# A minibinder against the ribonuclease P protein component

An arginine projects from a strand of the target, near a tyrosine, a second arginine and a lysine-rich helix. Together they make a site that is positively charged and partly hydrophobic. The target is the ribonuclease P protein component from Candidatus Magasanikbacteria, and the binder is a 73-residue minibinder that faces it with two helices and an N-terminal loop.

Target sequence: MLAREYRISADKDIKRILKLGKRQSVPECSVYMMPNSVGHTRVCVVVASGVSKRAIVRNRLKRQAREVLRAAIFDGRLNRALDVVVMIRAASATITDEQRVGFYKKLFERCHILSS

Starting design: DFGDGPMTPAQRRLYAAFMRFMDPAWDAYDRREARLKRRGASDDELDRLFRRFFRFFDRAWDAHDRIFARLAQ

The two are predicted to dock like this:
């Protein structure tokens, strides 16, 4: 589980990131990000409306994205000082768990969230 | 950092129009959220409103990006 200090929970912060942040996307997910003054990367993971009606599926998808980020924090590879909102899209539910984990790593590296 | 050179005039017009469109969409979302809070809506109801708005917002960006790419020379 990603430690609370690395999560964004305030609605005001999430809206600011969506309104002002940079965006990158692939069919499986979108990433919105902006610099912060907190001194380390914080994340919020959201499952788009319509991905699944089943909470179990939505929660599994969130957990996998958070797990990639948690592993990066543990390994000291997490890029510092970004607020990041990850939107998980329907295409993410159509690939295997292994494909999905690798996919998050590649996307987060492209967005400079993970150092490589 | 995302590698884009100067926008063409058409791309600038598209981006400006997208930003003008999104401001009132955010205002409408904020008004709906405020109304639900006044009526005592649960966290789940507020979350569903947010997730639907976010899906719309993300898809609007997709549409913008597709047209933006076509407007490059």
């Amino acid at each position: 589980m990603l430690a609370r200090e690395y999560r964004i929970s305030a609605d005001k912060d999430i809206k600011r990131i969506l309104k002002l942040g940079k965006r990158q996307s692939v069919p499986e997910c979108s990433v919105y990000m902006m610099p912060n003054s907190v001194g380390h990367t914080r994340v919020c993971v959201v499952v788009a409306s319509g991905v699944s009606k089943r909470a179990i599926v939505r929660n599994r998808l969130k957990r996998q994205a958070r797990e990639v980020l948690r592993a990066a924090i543990f390994d000291g590879r997490l890029n510092r000082a970004l607020d990041v909102v990850v939107m998980i899209r329907a295409a993410s539910a159509t690939i295997t768990d292994e494909q999905r984990v690798g996919f998050y790593k590649k996307l987060f590296e492209r967005c400079h969230i993970l150092s490589s | 950092d995302f590698g884009d050179g100067p926008m063409t005039p058409a791309q600038r017009r598209l981006y400006a129009a997208f930003m003008r469109f999104m401001d009132p969409a955010w205002d409408a979302y904020d008004r709906r959220e405020a109304r639900l809070k006044r009526r005592g809506a649960s966290d789940d109801e507020l979350d569903r409103l947010f997730r639907r708005f976010f899906r719309f917002f993300d898809r609007a960006w997709d549409a913008h990006d597709r047209i933006f790419a076509r407007l490059a020379q």

All structures and outcomes here are computed predictions, plausible but not checked by experiment. Each step applies its swaps to the running best, initially the starting design. Swapped residues always belong to the binder, and the target's residues are labelled as such.

## Step 1: Y29->K/D30->N/R51->K

Y29 rests against target K15, and D30 forms a salt bridge with it. R51 hydrogen-bonds to the backbone of target V47, close to the like charge of target R58. The predicted interaction between the target and this variant suffers badly, and the swaps are dropped. No reliable pose emerges, but a lysine at position 29 may repel target K15.

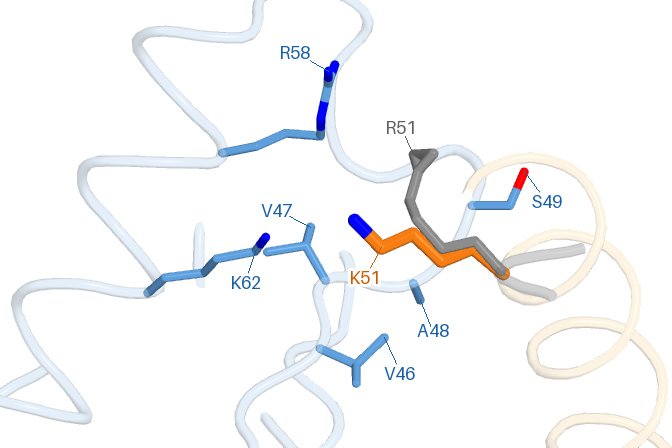
R51->K overlaid on the earlier pose near target V47, S49 and R58, with the old side chain gray, the new one orange and target residues blue. Only one of the repeated predictions is pictured each time, with dashes for its possible hydrogen bonds; a bond that most other predictions lack is treated as absent in the text.

## Step 2: G3->F/W26->F

G3, in the loop, has no lasting contact, while W26 on helix 1 lies against target K15, L18 and K19. Predicted binding by the variant trails that of the running best, which stays. F3 reaches target K22 and binder D23 pairs with target K19, but F26 loses target L18. The smaller ring probably covers the target helix less well.

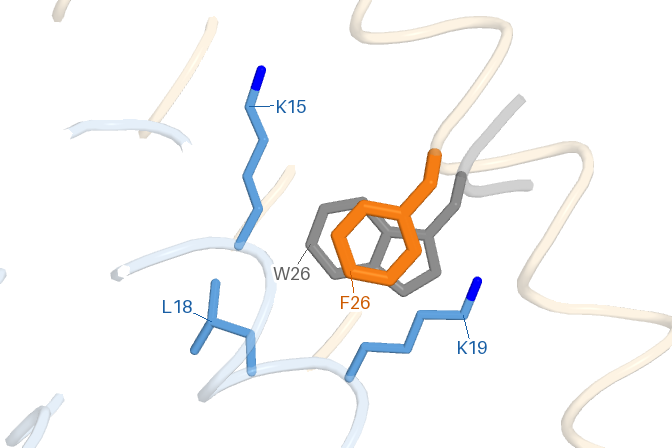
W26->F beside target K15, L18 and K19.

## Step 3: F57->V/D58->E

On helix 2, F57 contacts target L18 and Y32. D58 forms salt bridges with target R23 and R89, hydrogen-bonds to target R23, S30 and Y32, and touches target M87. Due to these swaps, the modelled interaction is reinforced, and the variant becomes the running best.

E58 keeps the salt bridges and the bonds to target S30 and Y32, while V57 only grazes that tyrosine. In the binder's loop, G3 gains a backbone hydrogen bond to target H112 and D4 pairs with target R110. Some packing on target K15 and V46 is lost. Glutamate's longer reach may suit the polar cluster, though neither swap is tested alone.

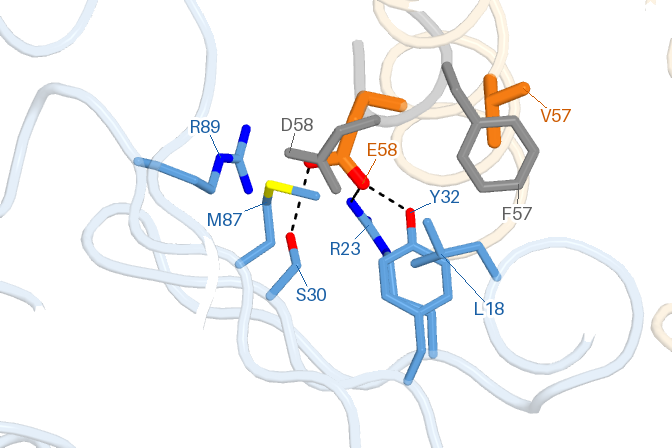
F57->V/D58->E among target L18, R23, S30, Y32 and R89.

## Step 4: D23->V/W26->F

D23 on helix 1 has no steady partner, and W26 covers target L18 and K19. The interaction with this variant is predicted to suffer greatly, so neither swap is kept. The binder cannot be placed with confidence. W26->F also features in step 2, which casts suspicion on the loss of tryptophan's broad ring.

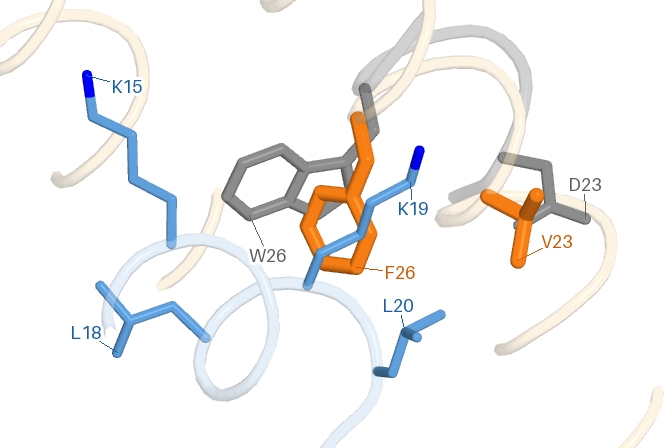
D23->V/W26->F overlaid on the earlier pose near target K15, L18, K19 and L20.

## Step 5: G3->F/D23->V/R51->N

G3 makes a backbone hydrogen bond to target H112, D23 remains unpartnered, and R51 now leans on target S49. Computed binding surpasses that of the running best, and all three swaps carry forward.

F3 settles on target K22 and M33, which binder F2 gives up, and binder D4 loses its salt bridge. V23 brushes target K19 and L20, and N51 stays against target S49. The new ring may help, as may removing a positive charge near a basic surface. G3->F and D23->V each appeared earlier in a rejected variant with W26->F, so a rejected set does not rule out every member.

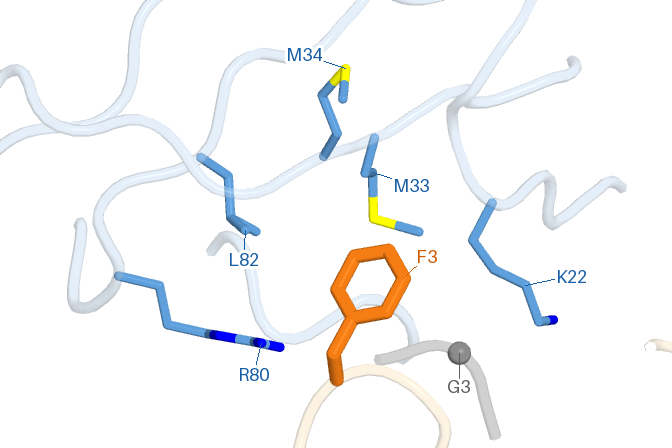
G3->F near target K22 and M33, with the old binder overlaid on the new pose.

## Step 6: F2->Y/D4->S/F54->A

F2 lightly touches target R80 and H112, and D4 skims target K22. F54 on helix 2 nestles among target L18, Y32 and M87. The modelled interaction suffers severely, and the running best stands. There is no dependable pose. Since the loop contacts were marginal, the likeliest cause is the gap alanine would leave over the hydrophobic patch.

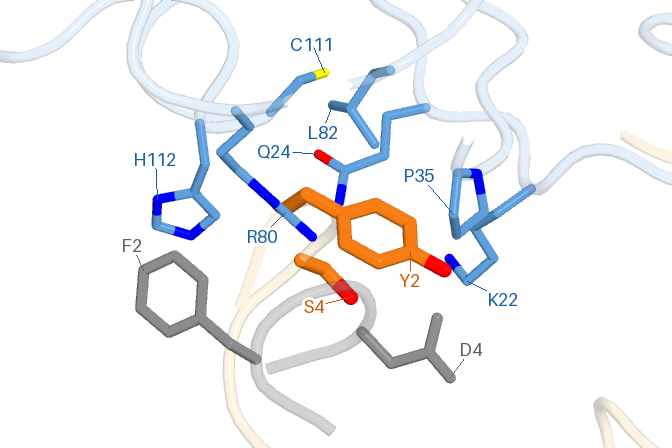
F2->Y/D4->S overlaid on the earlier pose near target K22, R80 and H112.

## Step 7: D4->N/F50->W/E58->L

D4 skims target K22, and F50 on helix 2 rests on target K15. E58 bonds with target R23, R89, S30 and Y32. Predicted binding falls far behind that of the running best, and the variant is discarded. Its placement is uncertain, but leucine can supply neither charge nor hydrogen bonds, and the bulkier W50 may also fit poorly.

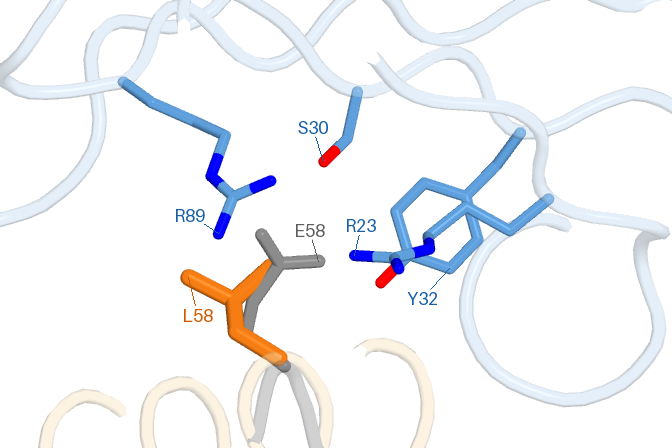
E58->L overlaid on the earlier pose among target R23, S30, Y32 and R89.

## Step 8: W26->Q/F54->Y

W26 lies on target L18 and K19, and F54 on target L18, Y32 and M87. With these swaps, the computed interaction is deeply undermined, and both are dropped.

The binder shifts. Q26 meets target R16, K19 and L20, while Y54 lies against target R23 and hydrogen-bonds to the backbone of target G21. The loop finds target R80, but helix 1 loses its polar bonds to target K15 and K19. More polar side chains probably sit less comfortably around target L18.

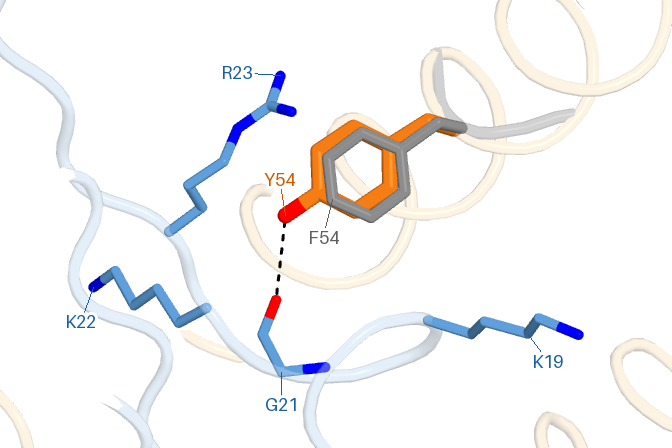
F54->Y near target G21 and R23, with the old binder overlaid on the new pose.

## Step 9: F2->L/W26->Y/V57->T

F2 is in faint contact with target R80 and H112, as is V57 with target Y32. W26 covers target L18 and K19. The interaction is expected to suffer heavily, leaving the running best unchanged. No pose is trustworthy, though the result fits the idea that a single ring cannot replace tryptophan at position 26.

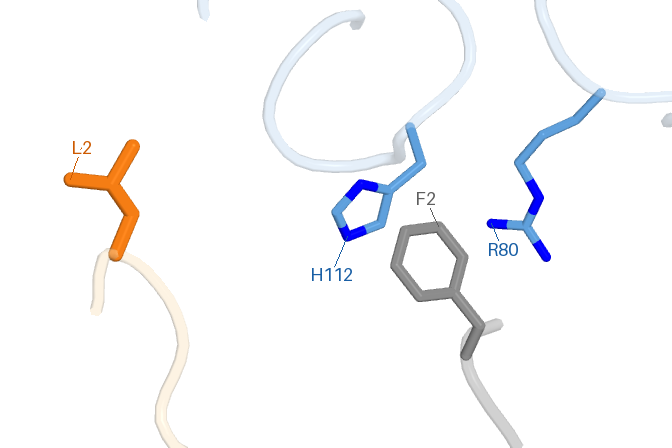
F2->L overlaid on the earlier pose beside target R80 and H112.

## Step 10: F2->E/Y15->E/F50->M

F2 grazes target R80 and H112, Y15 on helix 1 grazes target K22, and F50 presses on target K15. Modelled binding trails that of the running best by a wide margin, and the swaps are set aside.

E15 gains a salt bridge with target K22, but E2 and M50 hold no steady contact. Binder F54 parts from target Y32, and helix 1 loses bonds to target K15 and K19. Added negative charge apparently fails to make up for the lost aromatic packing.

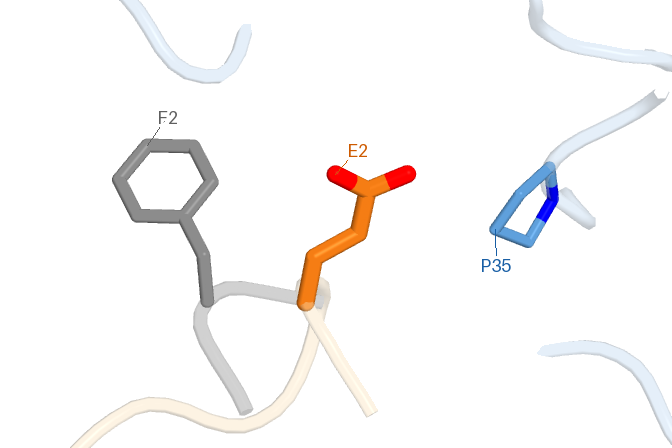
F2->E near target P35, with the old binder overlaid on the new pose.

## Step 11: F2->L/W26->F/E58->V

F2 sits loosely by target R80 and H112, W26 covers target L18 and K19, and E58 engages target R23, R89, S30 and Y32. The swaps sharply undermine the predicted interaction and are not kept. The variant has no clear pose. Shrinking W26 and stripping the carboxylate from position 58 are both plausible causes.

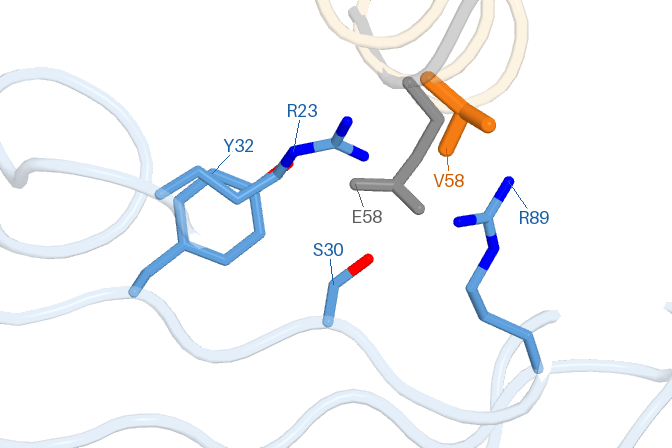
E58->V overlaid on the earlier pose among target R23, S30, Y32 and R89.

## Step 12: E58->Q/D62->N/D65->S

These acids line helix 2 and all pair with target R23. E58 and D62 also reach target R89, and E58 hydrogen-bonds to target S30 and Y32. The computed interaction suffers greatly, and the acids stay. No reliable pose is found. The replacements can still hydrogen-bond, which suggests that this patch needs the negative charge itself.

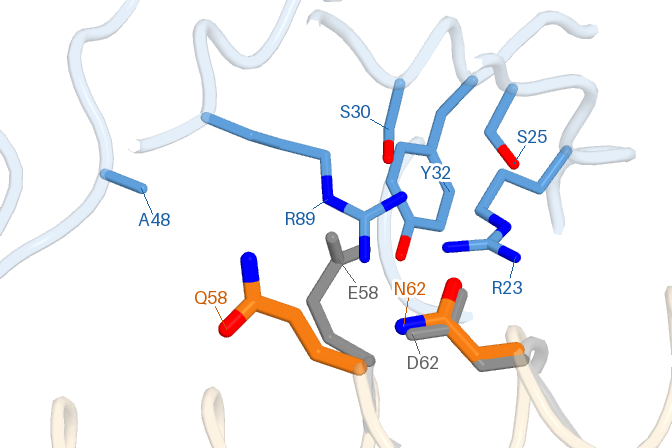
E58->Q/D62->N overlaid on the earlier pose near target R23, S30, Y32 and R89.

## Step 13: D1->N/D30->F

D1, at the start of the loop, has no stable contact, and D30 on helix 1 now forms a salt bridge with target K19. Predicted binding surpasses that of the running best, and the variant takes its place.

F30 lies against target K15, N1 just reaches target H112, and binder F2 returns to target K22 and M33. A lysine's long hydrocarbon stem can support a ring, and binder D27 still pairs with target K19, so the lost bridge may cost little. Either swap could account for the gain.

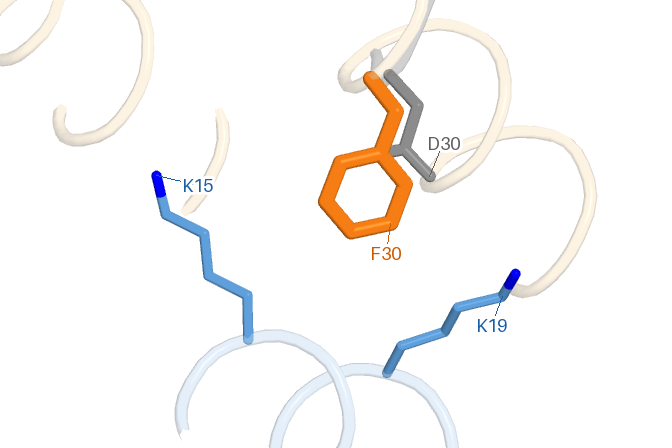
D30->F beside target K15 and K19.

## Step 14: F3->I/D27->Y

F3 rests on target K22 and Q24, and D27 on helix 1 pairs with target K19. Due to these swaps, the modelled interaction is strongly undermined, and the running best holds. I3 contacts target K22 and M33, while Y27 hardly meets target K19. With D30 already gone, that lysine loses its remaining acidic partner, a likely cost, although losing the F3 ring may matter too.

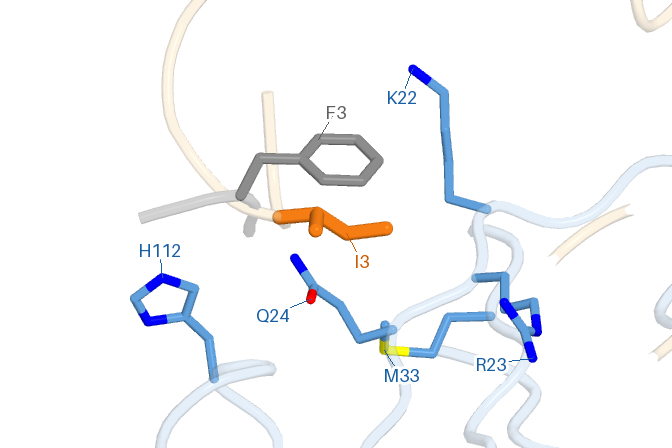
F3->I near target K22, Q24 and M33.

## Step 15: W61->F/D65->E

On helix 2, W61 lies against target R23 and Y32, and D65 pairs with the same arginine. The predicted interaction suffers badly, and both swaps are dropped. Although they are chemically conservative, no convincing pose remains. The fit around target R23 may depend on ring size, acid length or both.

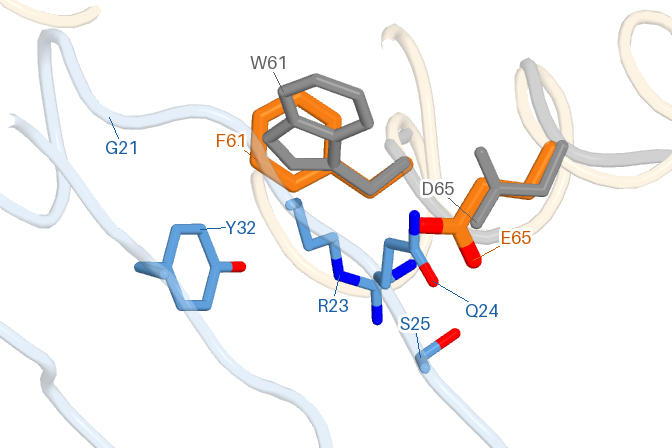
W61->F/D65->E overlaid on the earlier pose near target R23 and Y32.

## Step 16: F2->Y/R55->Q/E58->Y

F2 contacts target K22 and M33, R55 on helix 2 hydrogen-bonds to target S49, and E58 bonds with target R23, R89, S30 and Y32. Computed binding lags far behind that of the running best, which is retained. The pose is unresolved, but a bulky, neutral tyrosine at position 58 probably cannot satisfy the arginines.

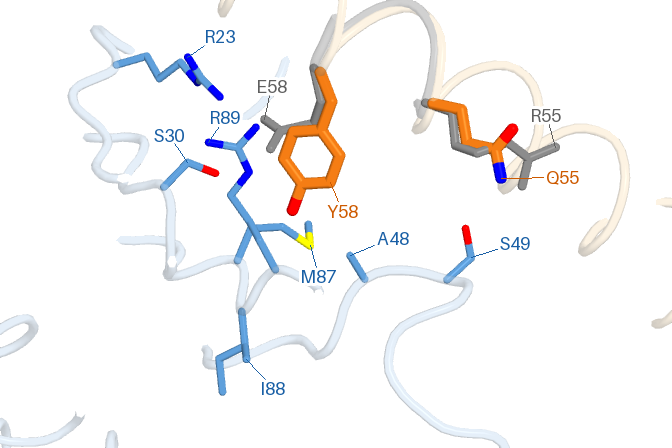
R55->Q/E58->Y overlaid on the earlier pose near target R23, S30, S49 and R89.

## Step 17: F3->N/F54->Q

F3 rests on target K22 and Q24, and F54 on target L18, Y32 and M87. The swaps are predicted to undermine the interaction severely and are discarded. No firm pose is available. Both trade a ring for a polar amide, and the result agrees with steps 6 and 8 in suggesting that position 54 needs hydrophobic bulk.

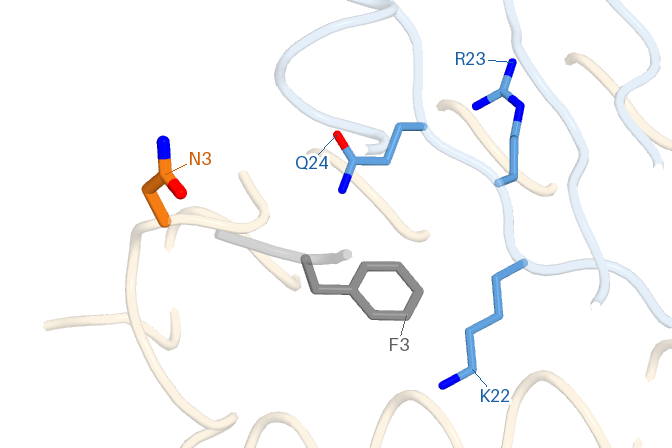
F3->N overlaid on the earlier pose beside target K22, R23 and Q24.

## The resulting design

The overall best is the variant from step 13, carrying D1->N/G3->F/D23->V/D30->F/R51->N/F57->V/D58->E. It is predicted to bind far better than the starting design, and its interface is modelled with confidence.

Final design: NFFDGPMTPAQRRLYAAFMRFMVPAWDAYFRREARLKRRGASDDELDRLFNRFFRFVERAWDAHDRIFARLAQ

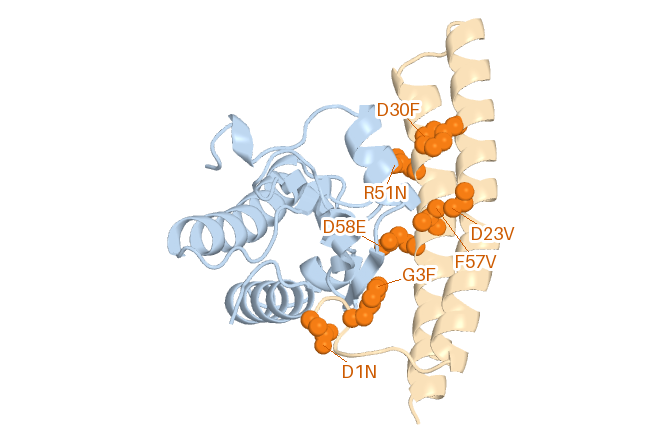
The whole final complex, with the target pale blue, the binder pale orange and side chains that differ from the start as orange spheres.

## What this target wants from a binder

The predictions favor an acidic stripe on helix 2, made of E58, D62 and D65, facing the site formed by target R23 and R89. Glutamate at position 58 also hydrogen-bonds to target S30 and Y32. Beside the stripe they favor large hydrophobic rings: binder F54 on target L18, Y32 and M87, binder W61 on target R23 and Y32, and binder W26 on target L18 and K19.

The target's lysine-rich helix appears to suit a mix of packing and charge. Binder Y29, F30 and F50 surround target K15, binder E33 pairs with it, and binder D27 pairs with target K19. At the edges, binder F2 and F3 cover target K22, Q24 and M33, while binder N51 and R55 meet target S49.

The predictions argue against neutralizing the stripe, shrinking either tryptophan, making position 54 small or polar, leaving target K19 without an acid, or trading rings for extra negative charge. Every step combines swaps, so these preferences are inferences, best supported at positions 26, 54 and 58, where several variants agree.